Q: A tryptophan sits on a helix amid the many charged residues of this binding site. What protein is it part of?

A: A pyrin domain-containing protein from Aplocheiloidei, possibly just one domain of it. The binder is a nanobody. Every structure here is computed, and each verdict reflects a prediction about the interface, with no affinity measured.

Q: These are the sequences, numbered sequentially with no antibody scheme.

Target: MASEQLLKTLENMSNDDFETFKWFLEKPVVEDCKPIPKCHLEDAKRTKIVTKMIESYGDNLAVKVAIEVLRKQRLNDVAEKLKKAYEGE

Starting nanobody: QVQLQESGGGLVQAGGSLRLSCAASGIIVRTAAAAWYRQTPGKQRERIAIILRNGRQLYVDSVKGRFTISRDDAKNTMYLQMNSLIPEDTAVYYCNLKRLSMDGNIDFWGRGTQVTVSS

The predicted pose of the binder on its target:
Amino acid sequence: MASEQLLKTLENMSNDDFETFKWFLEKPVVEDCKPIPKCHLEDAKRTKIVTKMIESYGDNLAVKVAIEVLRKQRLNDVAEKLKKAYEGE
Amino acid sequence: QVQLQESGGGLVQAGGSLRLSCAASGIIVRTAAAAWYRQTPGKQRERIAIILRNGRQLYVDSVKGRFTISRDDAKNTMYLQMNSLIPEDTAVYYCNLKRLSMDGNIDFWGRGTQVTVSS
Repeated sequence: MASEQLLKTLENMSNDDFETFKWFLEKPVVEDCKPIPKCHLEDAKRTKIVTKMIESYGDNLAVKVAIEVLRKQRLNDVAEKLKKAYEGE
Repeated sequence: QVQLQESGGGLVQAGGSLRLSCAASGIIVRTAAAAWYRQTPGKQRERIAIILRNGRQLYVDSVKGRFTISRDDAKNTMYLQMNSLIPEDTAVYYCNLKRLSMDGNIDFWGRGTQVTVSS
């Protein structure tokens, strides 16, 4: 499930990397995809971020957005692991 | 008690520069993420720059290339260097320290300093 893979990914991040993830998530990282409003992200815990992403985008697009955010923050190995884990489900 | 004290605000002409300082006591700046926010009347406070514990600096697009966040661990102080100022930069500027954790962040705030950019 997208929620399980997203949460695993975020929970395995350092606290610095998670703040960076939220920073890039506020930006339009995927064409034709509205960013989640800043007020929903800034103080949110990892579980809240996963919930907001699934609510906003649905499973497939939420994972695609997460992969692009991870690439923008230069966590390319984490992005690839998420892609493979989601595709292998 | 954690206390954050901003200084360096004031009136400046468009195109000018200003350096904001934020001296901290009761918390060691390098152990937290350090950020600057700004607020104009009637709008929500906006996060504009952050320097993370690992040294990574992030900026919103409206200030990128013009503003530089930094910290001086020996002085337990963080800074915001503001160059090429425009009237749209007029706001109250707040320094912020974030103790990051899995269970949510703890924020400490300064009282704010006014920056006014005249055209």

The tryptophan is target Trp23, and all mutations are in the binder. What does Ile50Lys do, in CDR2, where the isoleucine rests against that ring?

A: The modelled interaction gets much weaker, and no reliable pose emerges. A charged side chain probably suits the aromatic surface poorly.

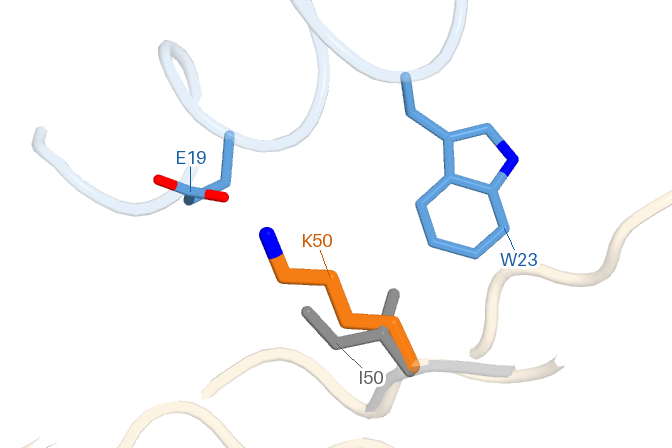
Ile50Lys overlaid on the earlier pose near Glu19 and Trp23, with the old side chain gray, the new one orange and target residues blue. Only one of the repeated predictions is pictured each time, with dashes for its possible hydrogen bonds; the text counts only contacts that most of the models share.

Q: Leu52, also in CDR2, lies against target Asp16. What about Leu52Ile?

A: It scores far below the starting design, with no dependable placement. Both residues are equally large and hydrophobic, so shape seems to matter: isoleucine branches closer to the backbone.

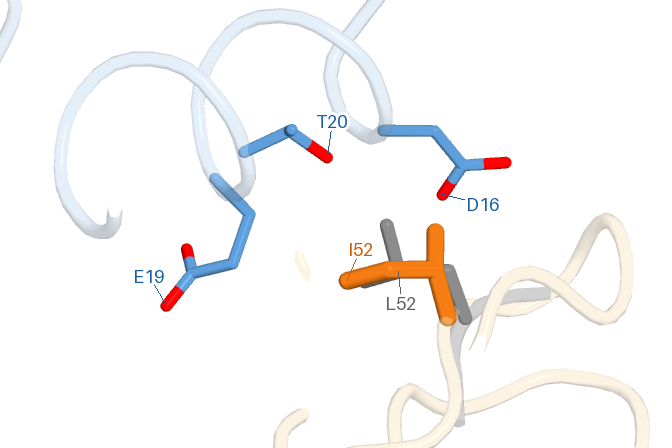
Leu52Ile beside target Asp16, Glu19 and Thr20.

Q: Leu52Tyr + Asp103Ser changes the same leucine and a CDR3 aspartate that grazes target Lys45. How does it fare?

A: The pair is computed to be highly unfavorable, and the pose is uncertain. Tyrosine may not fit the leucine's space, but the two effects cannot be separated.

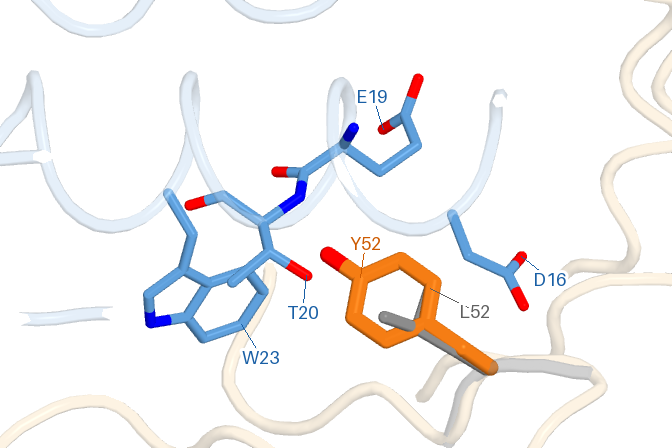
Leu52Tyr overlaid on the earlier pose near target Asp16, Glu19, Thr20 and Trp23.

Q: Arg56 in CDR2 lies along target Thr20 and Gln73 and hydrogen-bonds to the Gln73 backbone. What happens with Arg56Gln?

A: The modelled interaction weakens sharply, leaving no trustworthy pose. Glutamine can donate hydrogen bonds, but may be too short to reach that backbone.

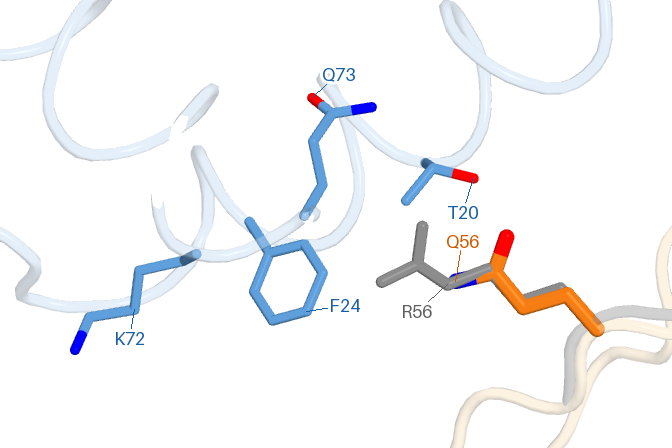
Arg56Gln overlaid on the earlier pose near target Thr20, Phe24, Lys72 and Gln73.

Q: And Arg53Lys + Arg56Phe, where Arg53 in CDR2 only brushes target Asp16?

A: This design scores far below the start and cannot be placed with confidence. Lysine keeps the charge at 53, whereas phenylalanine cannot make Arg56's hydrogen bond. That suggests a cause without isolating it.

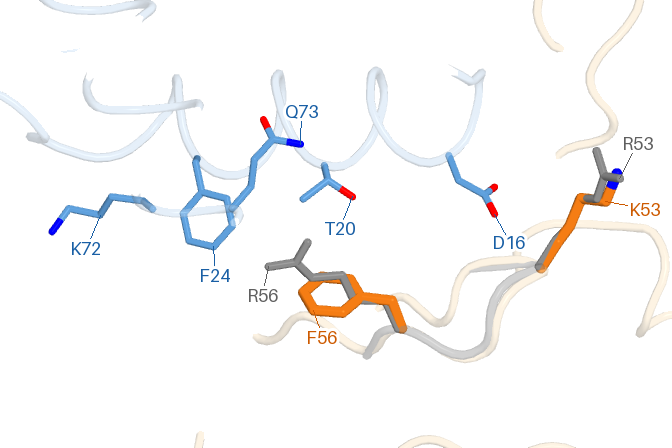
Arg53Lys + Arg56Phe overlaid on the earlier pose near target Asp16, Thr20, Phe24, Lys72 and Gln73.

Q: Tyr59 in CDR2 makes glancing contact with target Trp23 and Lys27. What does Tyr59Phe give?

A: The modelled interaction gets stronger, and this becomes the running best. Phenylalanine lacks the hydroxyl but skims the same two residues, so the contacts do not explain the gain.

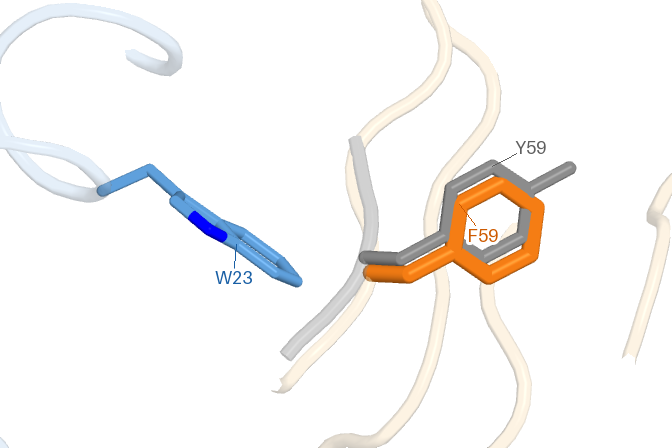
Tyr59Phe beside target Trp23.

Q: With Phe59 kept, what of Asn54Glu? This CDR2 asparagine sits against target Asp16, with a backbone hydrogen bond between them.

A: It is computed to be very unfavorable, with no clear pose. The likely trouble is a negative charge beside target Asp16 and Asp17.

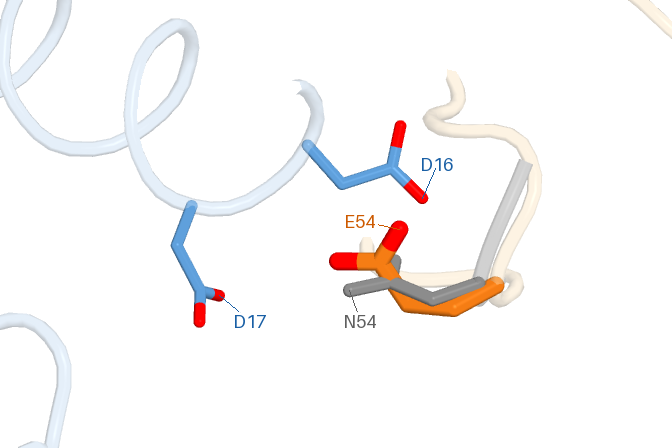
Asn54Glu overlaid on the earlier pose near target Asp16 and Asp17.

Q: In CDR3, Leu100 now covers target Asn15, Asp16 and Glu19. How does Leu100Tyr compare?

A: It scores far below the running best. Tyrosine keeps those contacts and hydrogen-bonds to Asp16, and binder Arg53 gains a backbone hydrogen bond to Asp16 too. However, binder Met102 loses its packing on target Glu11 and Arg46. The ring may displace the loop, costing more than the new bonds return.

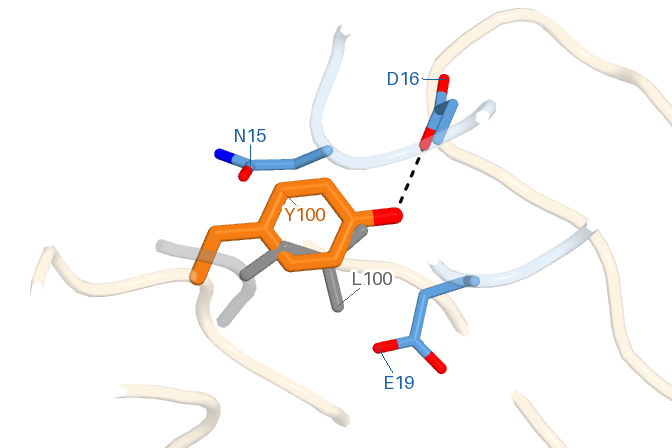
Leu100Tyr beside target Asn15, Asp16 and Glu19.

Q: What about Leu100Ile, replacing that same leucine?

A: The modelled interaction gets far weaker, and no convincing pose remains. Together with the tyrosine result, this suggests that the spot selects for leucine's shape.

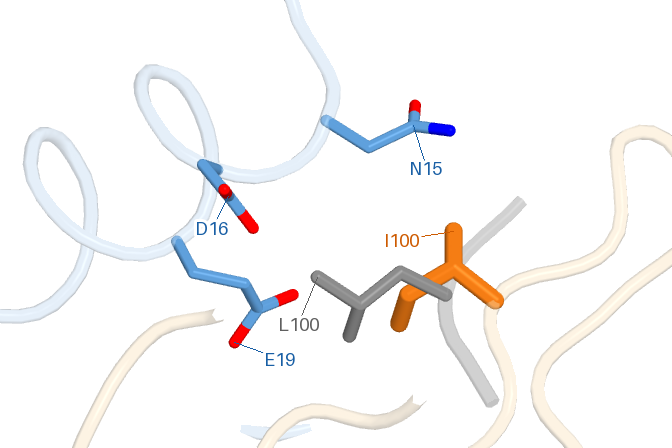
Leu100Ile overlaid on the earlier pose near target Asn15, Asp16 and Glu19.

Q: How does Arg56Phe do without a change at 53, replacing the arginine that meets target Thr20 and Gln73?

A: It scores far below the running best, without a settled pose, so this mutation is damaging by itself. Neither glutamine nor phenylalanine offers arginine's combination of reach, charge and hydrogen bonding, which may be what the position needs.

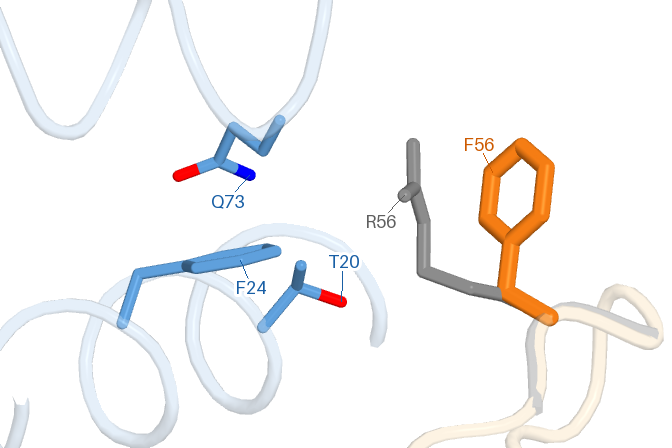
Arg56Phe overlaid on the earlier pose near target Thr20, Phe24 and Gln73.

Q: Leu58 in CDR2 nestles against target Thr20, Trp23 and Phe24. What does Leu58Trp do?

A: The change is computed to be strongly unfavorable, and the placement is unreliable. The patch is hydrophobic, but probably has no room for an indole ring.

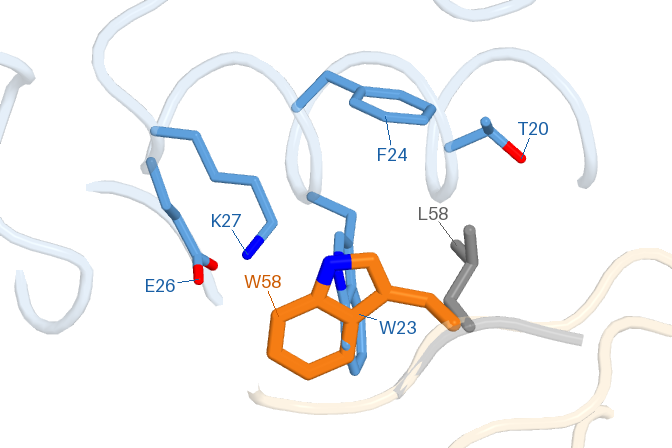
Leu58Trp overlaid on the earlier pose near target Thr20, Trp23, Phe24, Glu26 and Lys27.

Q: And Gly104Trp, at a CDR3 glycine that just reaches target Lys45?

A: The modelled interaction becomes much weaker, with no credible pose. Tryptophan may crowd the target, or the loop may need glycine's backbone freedom.

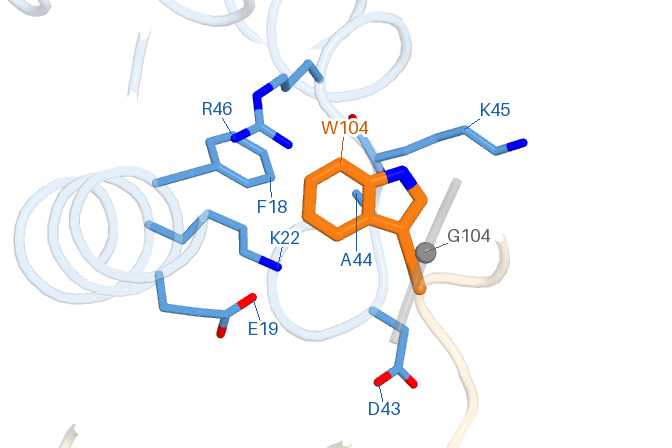
Gly104Trp overlaid on the earlier pose near target Phe18, Glu19, Lys22 and residues Asp43 to Arg46.

Q: In CDR3, Met102 rests on target Glu11 and Arg46, while Asp103 grazes Lys45. What comes of Met102Lys + Asp103Glu?

A: The pair scores above the running best and is carried forward. Lys102 still packs against Arg46 but not Glu11, Glu103 only skims Lys45, and binder Leu100 loses contact with target Asp16. Lysine's charge may suit nearby Glu11, but the contacts offer no clear explanation, and neither mutation can take the credit alone.

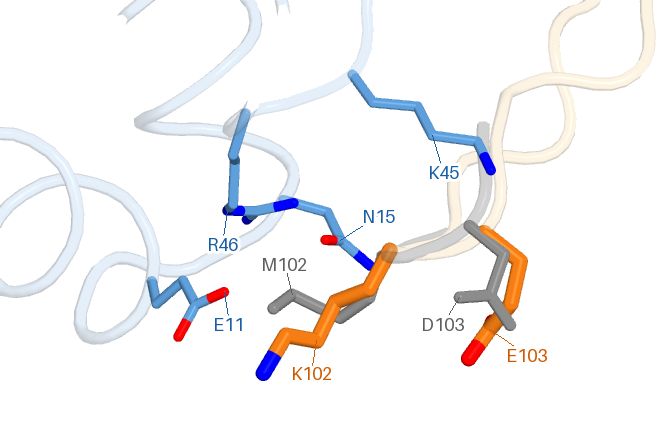
Met102Lys + Asp103Glu beside target Glu11, Asn15, Lys45 and Arg46.

Q: What about Ser101Val + Gly104Ile in that loop? The serine lightly touches target Asn15 and Arg46, and the glycine Lys45.

A: The modelled interaction weakens greatly, and the pose is doubtful. Two beta-branched residues could restrict the loop. A need for glycine at 104 would also fit the tryptophan result, though the valine may contribute.

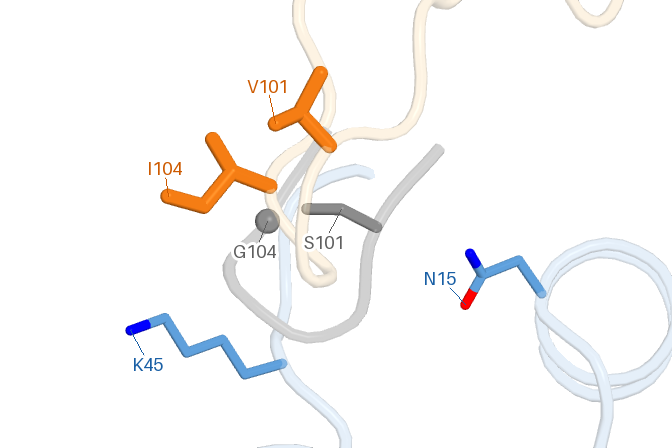
Ser101Val + Gly104Ile beside target Asn15 and Lys45.

Q: Phe59 brushes target Trp23, and Asn105 in CDR3 hydrogen-bonds to target Glu19. How does Phe59Asp + Asn105Glu fare?

A: It falls far below the running best in score, with no firm placement. Glu105 would put an acid where a donor faced Glu19, and Asp59 removes an aromatic ring. Either could be responsible.

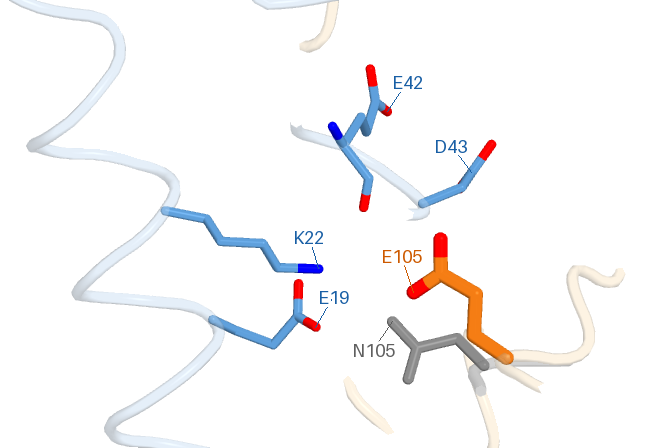
Asn105Glu overlaid on the earlier pose near target Glu19, Lys22, Glu42 and Asp43.

Q: Asp107 in CDR3 sits close to target Asp43, which carries the same charge. What does Asp107Asn do?

A: It is computed to be favorable and is kept. Asn107 hydrogen-bonds to Asp43, binder Lys98 gains a salt bridge to that aspartate, and binder Asn105 now packs and hydrogen-bonds there as well. Binder Arg53 loses a salt bridge to target Asp16. Swapping a repelling charge for a similarly sized donor probably lets CDR3 close around Asp43.

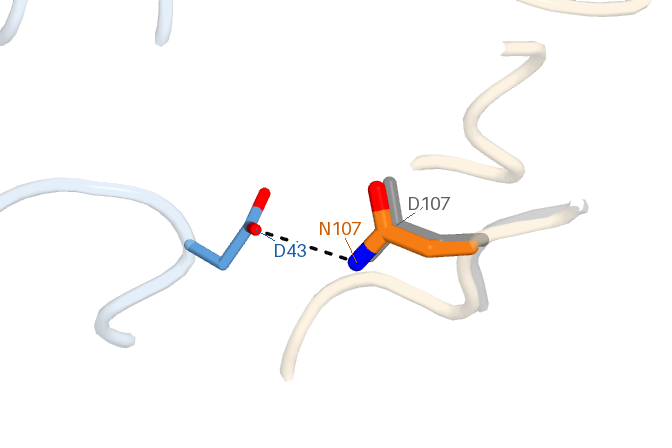
Asp107Asn beside target Asp43.

Q: Which design is best overall?

A: The one with Tyr59Phe + Met102Lys + Asp103Glu + Asp107Asn. It scores far above the start, and its interface is predicted with confidence.

Its sequence: QVQLQESGGGLVQAGGSLRLSCAASGIIVRTAAAAWYRQTPGKQRERIAIILRNGRQLFVDSVKGRFTISRDDAKNTMYLQMNSLIPEDTAVYYCNLKRLSKEGNINFWGRGTQVTVSS

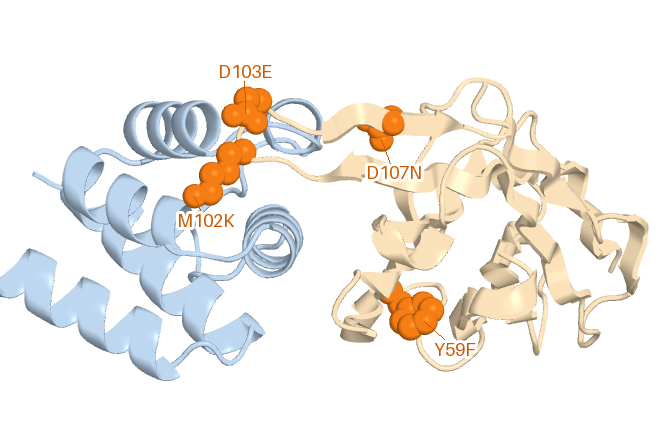
The whole final complex, with the target pale blue, the binder pale orange and side chains that differ from the start as orange spheres.

Q: What does this target want from a binder?

A: The predictions favor compact hydrophobic side chains around target Trp23: binder Ile50, framework Val60, and Leu58, which also meets Phe24. Leucines at 52 and 100 suit the helical surface spanning target Asn15, Asp16 and Glu19, and Arg56 reaches the Gln73 backbone. Two framework residues, never varied, add contacts: Arg47 packs on Trp23 and pairs with Glu26, and Tyr37 hydrogen-bonds to Glu42.

The target's acidic patches are best met, in these models, by neutral polar or positive residues: binder Asn54 at Asp16, Asn105 at Glu19, and Lys98, Asn105 and Asn107 around Asp43. At the edges, the favored design has Phe59, Glu103 and Lys102, which ends up hydrogen-bonded to the target's Glu11 backbone.

The predictions argue against acids facing those patches, lysine at 50, isoleucine or large rings in place of the contacting leucines, replacing Arg56, and bulk at Gly104.